The starting design is a nanobody (VHH) modelled against a cupin domain-containing protein from Streptomycetaceae, possibly a single domain of that protein. All structures here are computed, and every effect on binding comes from calculation rather than experiment.

Target sequence: MHRTADAEEWHDPATGYRRRRITGPRFPADIAEVHLPPGARVPYPAASPAFQRVAVWVLDGRLTFHEGDAVHELCAGDSIEIDEPVPHVFANTSDAECRYAVVLTRVARP

Starting nanobody: QVQLQESGGGLVAAGGSLRLSCAASGNSISGFAVGWYRQAPGKERELVASISANGRTNYADSVKGRFTISRDNAKNTVYLAMASLKPEDTAVYYCAADVSGYYMGEYLTEEYVDYWGQGTQVTVSS

This is the structural model for those sequences.
């Protein structure tokens, strides 16, 4: 059992982005909760799907998700599985905070 | 699988410099959080520096201003430049990688490390 008060939360002072791991290291899936403030953009390089499978689930607010040249607008309740080995951007182009979950499974965990 | 191989360790006088390299093989680490841990005899292994998939860095207080972590994704390699070395920096240095760094690895947590290197000895003589 994990209490929010005991969880480590990472805070990016440049963007105001906050991230908290939900599951512990022994659980087969990594789940994190992210708070993405208005106007924030968080880019990620292309990653190989051979090592992990990732889903994003918007819990509150709106997320503009770039998958290479494709742009996806997600509202609360919407989700996307990340399959393309292209650069990604998580952006909040709205005027309110966006809260989303990232669910990651490791394909070849030792 | 990914294999991590450290190099660049050795004996150096206090005040000197070294550059450690962590070369990855088997697959790309461009989406991983990668970092350096060190362990001196009789001490717990400690995080020295980490770099996220999108280039954000984190350093232990004891090395801030003296050590610099960087990554070159085209070469599948992460570096630790160490300057102004002190005898207390003497340790085995380990490269570590966390596959979840794509979205979760703004800092590296030992319990989440997926791949470890073999370690390279750094000895700083006074």
């Amino acid at each position: 059992m994990h209490r929010t008060a005991d969880a480590e939360e990472w805070h990016d002072p440049a963007t105001g982005y906050r991230r908290r791991r939900i599951t512990g290291p022994r659980f087969p899936a990594d789940i994190a909760e992210v708070h993405l403030p208005p106007g924030a953009r968080v880019p990620y390089p292309a990653a190989s799907p051979a090592f992990q499978r990732v889903a994003v689930w918007v819990l509150d607010g709106r997320l503009t998700f770039h998958e290479g040249d494709a742009v996806h607008e997600l509202c609360a309740g919407d989700s996307i599985e990340i399959d393309e080995p292209v650069p990604h951007v998580f952006a909040n182009t709205s005027d309110a905070e966006c809260r989303y979950a990232v669910v990651l499974t490791r394909v070849a965990r030792p | 699988q990914v294999q991590l191989q450290e190099s660049g360790g050795g004996l150096v006088a206090a005040g000197g410099s070294l550059r450690l390299s962590c070369a990855a093989s088997g697959n790309s680490i461009s989406g991983f959080a990668v970092g350096w841990y060190r362990q001196a005899p009789g001490k717990e292994r400690e995080l020295v520096a980490s770099i996220s998939a999108n280039g954000r860095t984190n350093y232990a207080d004891s090395v801030k201003g003296r050590f610099t972590i960087s990554r070159d994704n085209a070469k599948n390699t992460v570096y630790l430049a160490m300057a102004s070395l002190k005898p207390e920096d003497t340790a085995v240095y380990y490269c570590a990688a966390d596959v979840s760094g794509y979205y979760m690895g703004e800092y590296l947590t030992e319990e989440y490390v997926d791949y470890w290197g073999q370690g390279t000895q750094v000895t700083v003589s006074s």

Residues are numbered sequentially along each chain, without an antibody numbering scheme. The binder's CDR3 lies across the target's strands, placing Tyr103 and Met104 on a largely hydrophobic surface, while its acidic side chains pair with target Arg19, Arg21 and Arg106. CDR1 and framework Val2 gather around target Phe51, and CDR2 reaches target Trp10, Asp12 and Pro45.

## Trial 1

R56Y/Y102P ranks higher than the starting design and becomes the current lead. In CDR2, Tyr56 still packs against target Trp10 and Asp12, with a hydrogen bond to Asp12 replacing the arginine's salt bridge. In CDR3, Pro102 keeps contact with target Tyr44 but gives up the tyrosine's hydrogen bonds to Pro45 and His88. Proline may compensate by stiffening the loop, although neither edit is isolated.

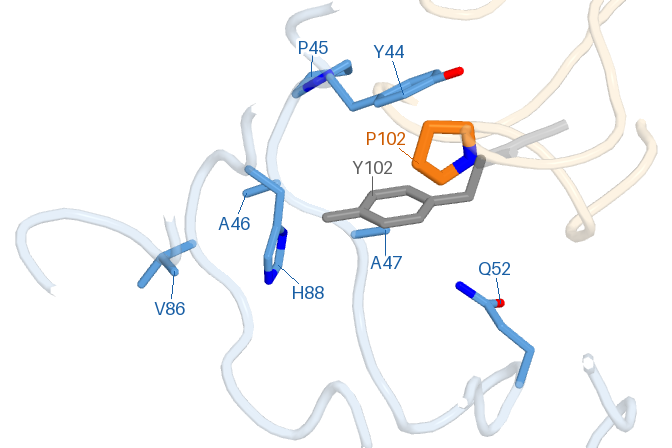
Y102P near target Tyr44, Pro45 and His88, with the old side chain in gray, the new one in orange and target residues in blue. Dashes in these pictures mark polar contacts in a single prediction; only those that persist from model to model count as bonds in the text.

## Trial 2

E111L leaves predicted binding essentially unchanged and is not kept. Glutamate and leucine both rest against target Pro25, which suggests that this CDR3 contact does not depend on charge.

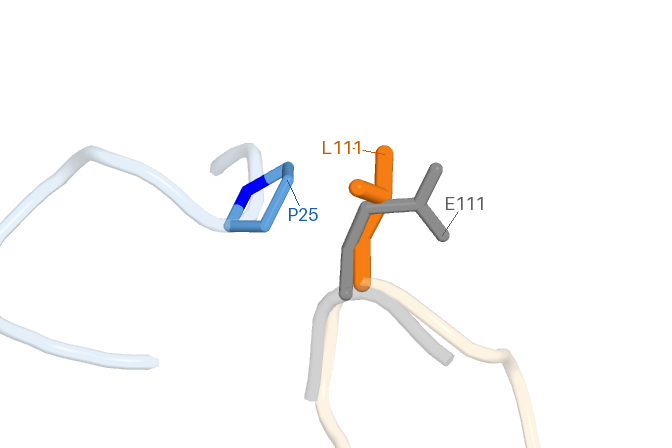
E111L beside target Pro25.

## Trial 3

S100A/Y103D ranks about level with the current lead, which stays. Ala100 still touches target Leu104 but has no hydroxyl to bond with Arg106. Asp103 keeps a backbone hydrogen bond to target Arg19 and contact with Phe90, losing the ring's packing on Val54, Ile82 and Val102. The contacts do not explain why these CDR3 losses cost so little.

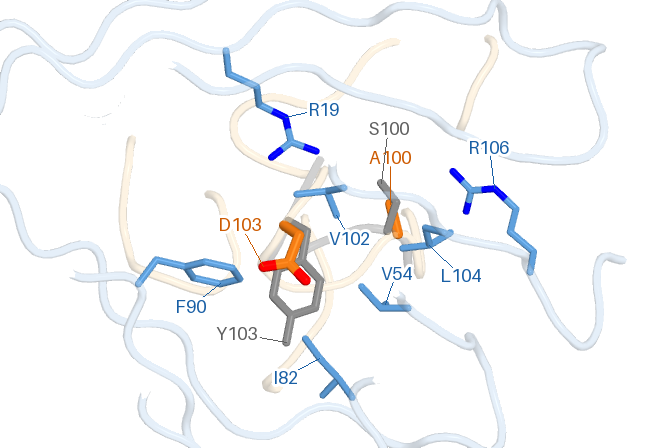
S100A/Y103D among target Val54, Ile82, Phe90, Leu104 and Arg106.

## Trial 4

V99E/M104F/T109G brings a predicted loss and is dropped. Glu99 forms a salt bridge with target Arg106 but abandons Phe51, as do binder Val2, Asn27 and Phe32. Phe104 covers much the same surface as methionine, without the backbone bond to target Arg21. Position 109 has no steady contact either way. Dispersal of the cluster around Phe51 is one plausible cause.

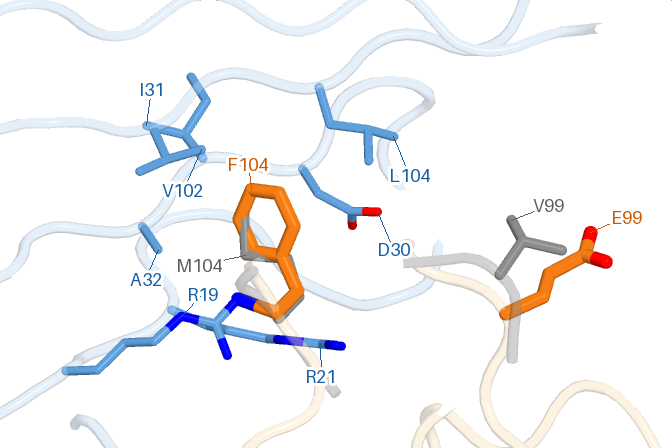
V99E and M104F, with target Arg19, Arg21, Asp30 and Val102.

## Trial 5

Y107L/D114N is predicted to bind worse, so the current lead stands. Leu107 packs on target Trp10 as tyrosine does. Neutral Asn114, however, loses the salt bridges to target Arg106 and Arg109, and binder Asp98 also lets go of Arg106. The missing negative charge beside these arginines seems the likelier cause.

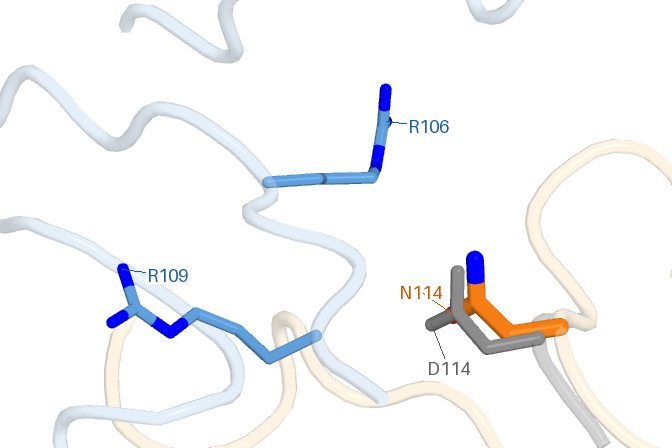
D114N beside target Arg106 and Arg109.

## Trial 6

S28I/N54F/Y107R yields a predicted gain, and all three edits enter the current lead. In CDR1, Ile28 reaches target Phe51, where serine has no steady contact, while binder Asn27 withdraws. In CDR2, Phe54 sacrifices a hydrogen bond to the backbone of target Pro43 and sets an aromatic ring against Tyr44. Arg107 preserves the contact with target Trp10. Added hydrophobic surface may help, but no single edit can be credited.

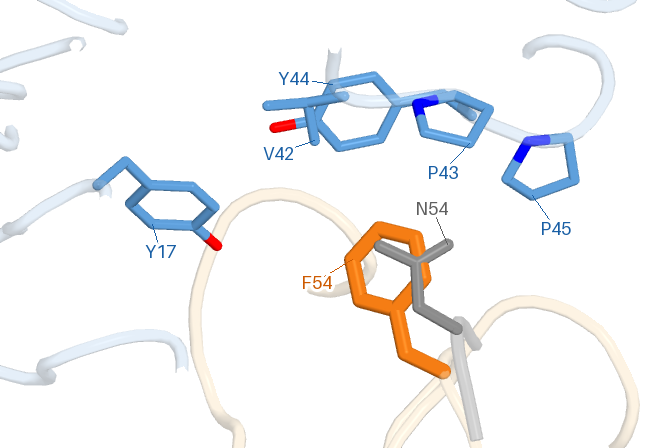
N54F near target Pro43, Tyr44 and Pro45.

## Trial 7

G101N/M104Q/E106M ranks far lower and is discarded. The model finds no reliable placement for the binder, so only the old contacts can be read. Gly101 bonds through its backbone to target Gln52, Met104 packs against Ala32 and Val102, and Glu106 pairs with Arg19. Less flexibility, a polar amide on a hydrophobic surface and a missing charge could each contribute.

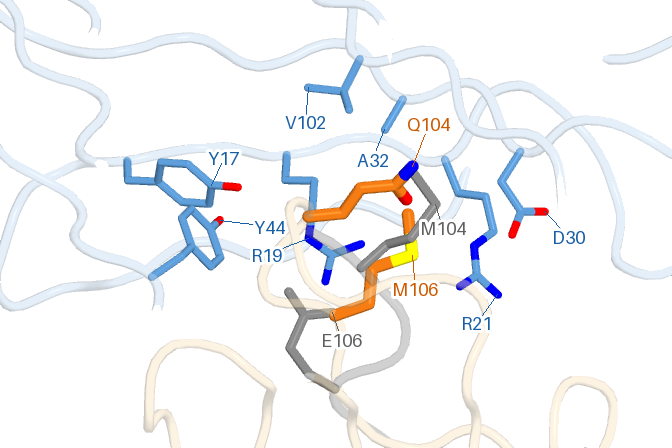
M104Q and E106M, with target Arg19, Arg21, Ala32 and Val102.

## Trial 8

With I28V/V99N, the design is far less likely to bind, by the model, and is set aside. The shorter Val28 only grazes target Phe51. Asn99 retains a backbone bond to target Gln52 but loses valine's packing on Phe51 and Arg106, and binder Phe32 leaves Phe51 too. As in trial 4, a polar residue at 99 accompanies an eroded cluster, suggesting that nonpolar cover matters here.

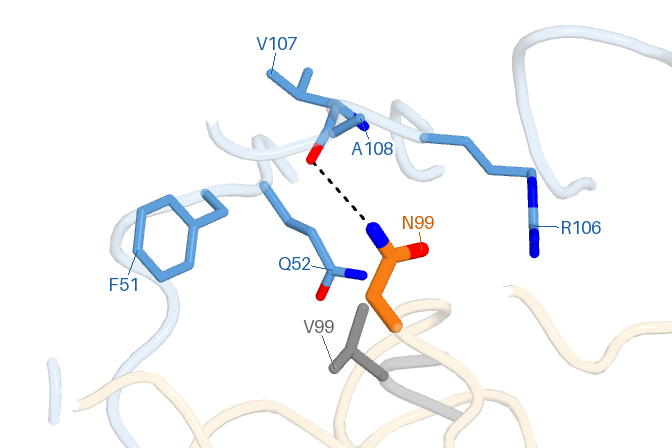
V99N near target Phe51, Gln52 and Arg106.

## Trial 9

A33L is predicted to bind better and is carried forward. Neither side chain at this CDR1 position touches the target steadily, so the effect is presumably indirect, perhaps through firmer support of the loops. Binder Asn27 returns to target Phe51, Ser100 bonds to Arg106, and the Met104 backbone bonds to Arg21. Binder Asp98 meanwhile loses its bridge to Arg21, and Val99 its contacts with Gln52 and Arg106.

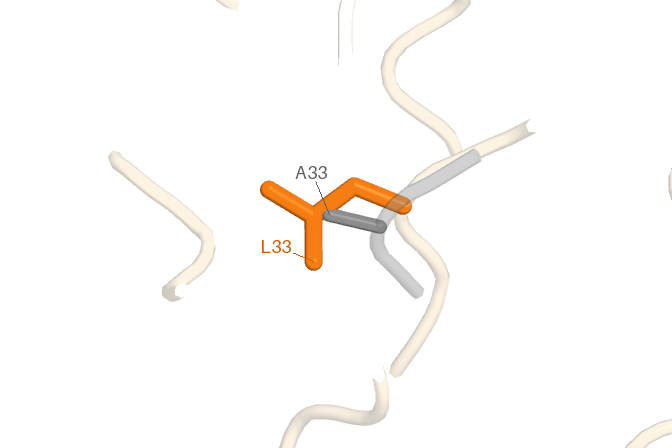
A33L, with no target residue close enough to be drawn.

## Trial 10

M104E produces a large predicted loss and is not retained. Methionine spreads over target Arg21, Asp30, Ile31, Ala32 and Val102. Glutamate gains a salt bridge to Arg21 but loses the packing on Ile31, Ala32 and Val102, and brings its charge against Asp30. One ion pair apparently cannot replace the hydrophobic fit.

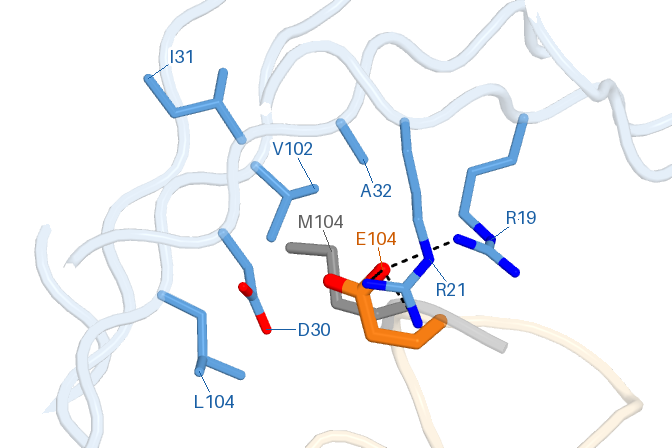
M104E among target Arg21, Asp30, Ile31, Ala32 and Val102.

## Trial 11

A53S/E106I/Y112F ranks below the current lead and goes no further. In CDR2, residue 53 only brushes target Pro45 in either form, and in CDR3, Phe112 reproduces the tyrosine's contacts. Ile106 stays on target Trp10 but cannot pair with Arg19. That broken salt bridge is the clearest chemical change and a possible explanation.

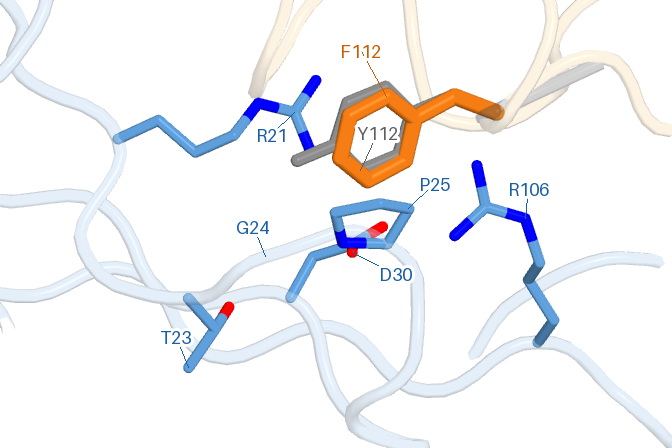
Y112F against target Arg21, Gly24 and Pro25.

## Trial 12

V99I/S100T/Y112Q makes binding less likely, by the model, and is dropped. Ile99 holds target Phe51 and adds Arg106, whereas Thr100 loses serine's hydrogen bond to Arg106. Gln112 keeps only target Pro25, giving up Arg21, Gly24 and a backbone bond to Arg106. Since phenylalanine preserves those contacts, a flat ring probably suits position 112.

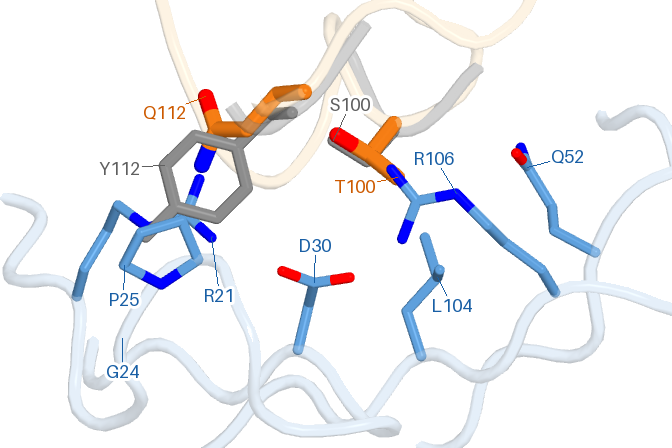
S100T and Y112Q, with target Arg21, Pro25, Leu104 and Arg106.

## Trial 13

Y103N is predicted to bind far worse, leaving the current lead in place. Tyrosine packs among target Tyr44, Val54, Ile82, Val102 and Leu104 and hydrogen-bonds to His88. Asparagine makes none of these contacts, merely grazing Arg21, and the binder shifts. The ring appears to anchor this lead, but the tolerance of aspartate in trial 3, alongside S100A in an earlier design, suggests that its importance depends on context.

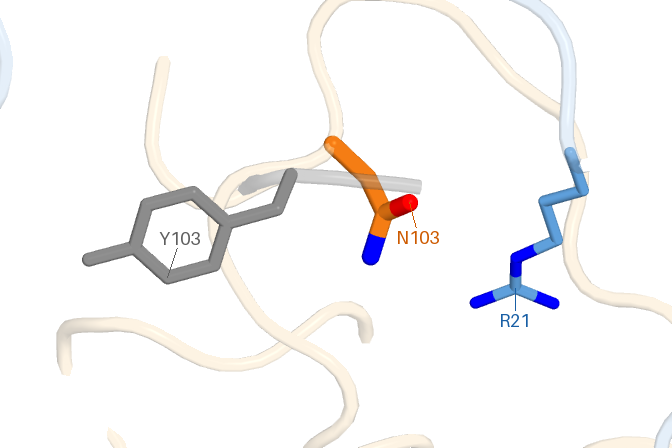
Y103N near target Arg21, with the old binder laid onto the new pose.

## Trial 14

D98K ranks lower and is not adopted. The CDR3 aspartate's salt bridge to target Arg106 gives way to two positive charges in close proximity. The binder moves, and its Tyr56 loses the hydrogen bond to target Asp12. Repulsion is a natural explanation.

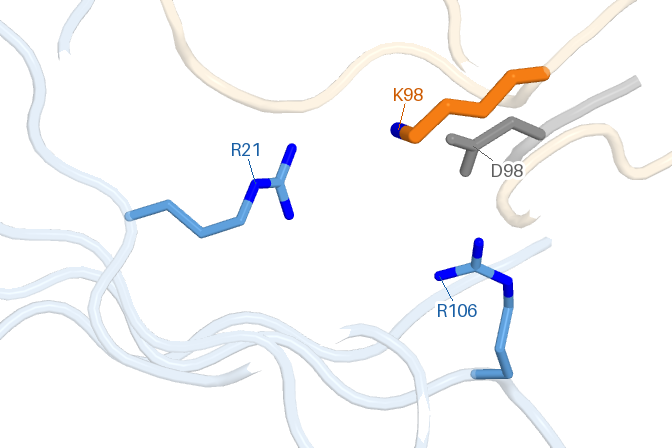
D98K beside target Arg21 and Arg106.

## Trial 15

D98Y/P102E/E106A leads to a large predicted loss and is discarded. No dependable pose emerges. The edits remove the acids that pair with target Arg106 and Arg19 and put a charge where proline meets Tyr44. Losing both ion pairs may be costly, though the individual effects cannot be separated.

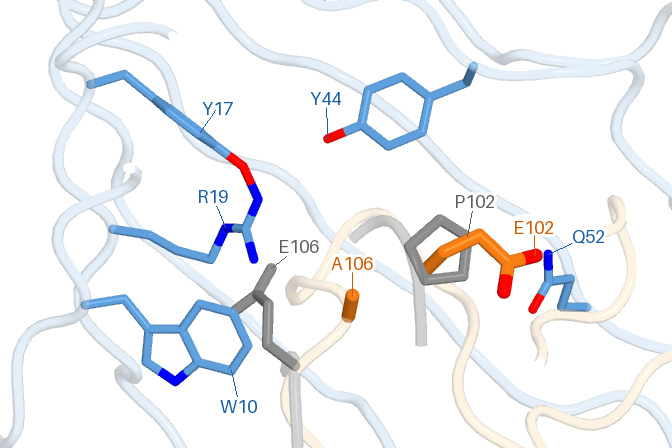
P102E and E106A, with target Trp10, Arg19 and Tyr44.

## Trial 16

N27T/Y103E/E106D falls far below the current lead in rank and is also dropped. The binder again cannot be placed with confidence. Thr27 alters a CDR1 contact with target Phe51, Glu103 substitutes a charge for a well-packed ring, and Asp106 shortens the acid that reaches target Arg19. Trial 13 makes the lost ring a suspect, without clearing the other edits.

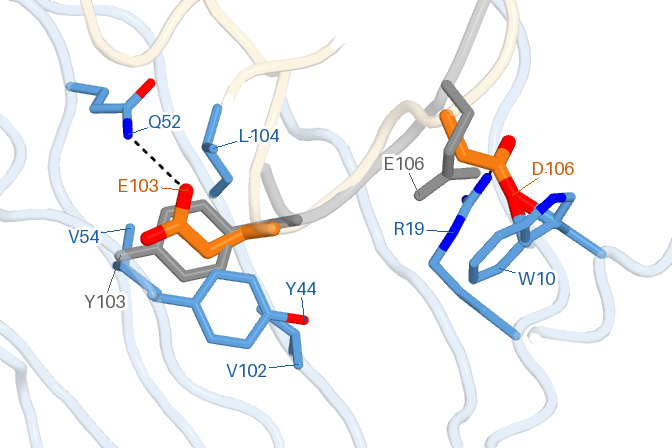
Y103E and E106D, with target Arg19, Tyr44, Val54 and Val102.

## Trial 17

G31Y is predicted to bind worse and is not kept. Glycine scarcely reaches target Pro45, whereas tyrosine packs on Pro45 and Ser48, and binder Ile28 replaces Asn27 on target Phe51. The added contacts do not explain the loss; CDR1 may need glycine's small size or backbone freedom.

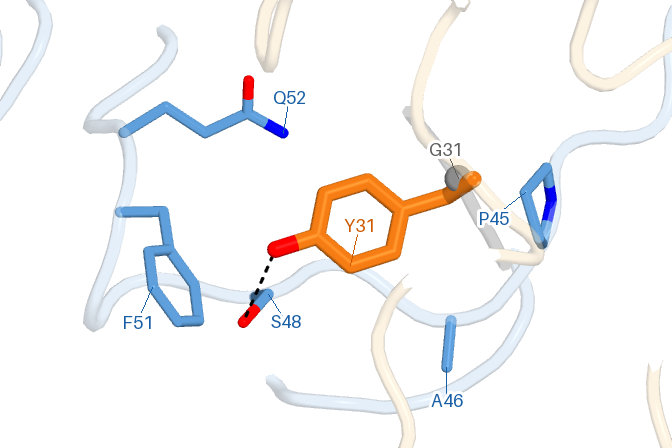
G31Y near target Pro45, Ser48 and Phe51.

## Trial 18

For M104K/Y115F, the prediction is a large loss, and the current lead stands. Phe115 keeps the tyrosine's contact with target Phe51. Lys104 leaves the methionine's site for target Trp10 and a salt bridge with Asp12, while binder Tyr103 loses target Val54 and Ile82. As with glutamate, a charged side chain seems ill suited to the methionine's site.

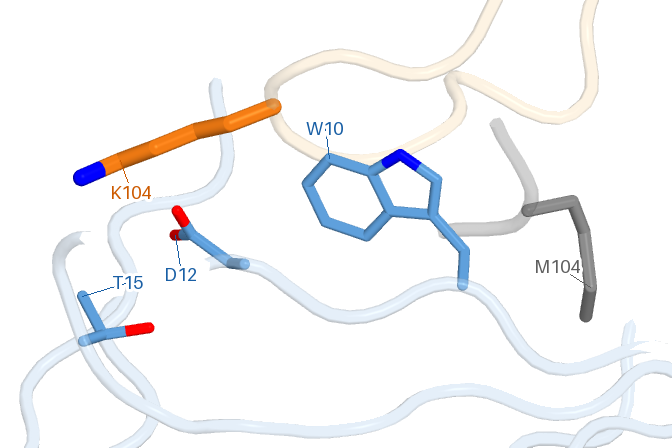
M104K near target Trp10 and Asp12, with the old binder laid onto the new pose.

## The final design and the target's preferences

The best design is the lead from trial 9, carrying S28I/A33L/N54F/R56Y/Y102P/Y107R. It ranks far higher than the start and has a confidently predicted interface.

Final nanobody: QVQLQESGGGLVAAGGSLRLSCAASGNIISGFLVGWYRQAPGKERELVASISAFGYTNYADSVKGRFTISRDNAKNTVYLAMASLKPEDTAVYYCAADVSGPYMGERLTEEYVDYWGQGTQVTVSS

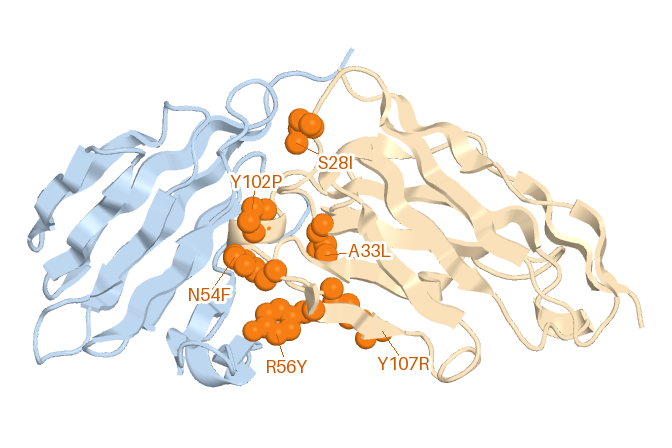
The final complex, with the target in pale blue, the binder in pale orange and side chains that differ from the start as orange spheres.

The predictions favor a hydrophobic centre in CDR3: flexible Met104 over target Ile31, Ala32 and Val102 and, in the final design, aromatic Tyr103 against target Val54 and Ile82. Around it they favor acids, with binder Asp98 and Asp114 facing target Arg106, Asp114 also reaching Arg109, and Glu106 facing Arg19. Evidence from combined edits supports a nonpolar residue at binder position 99 beside target Phe51, a ring at 112 over Pro25, and aromatics at 54 and 56 against Tyr44 and Trp10. Leucine is favored at 33 despite making no steady contact, while 111 accepts glutamate or leucine.

The predictions argue against charge at binder position 104, a positive residue at 98, bulk at 31 and stripping the acids from CDR3. A new salt bridge or extra contact is not expected to help reliably when it disturbs the packing already in place.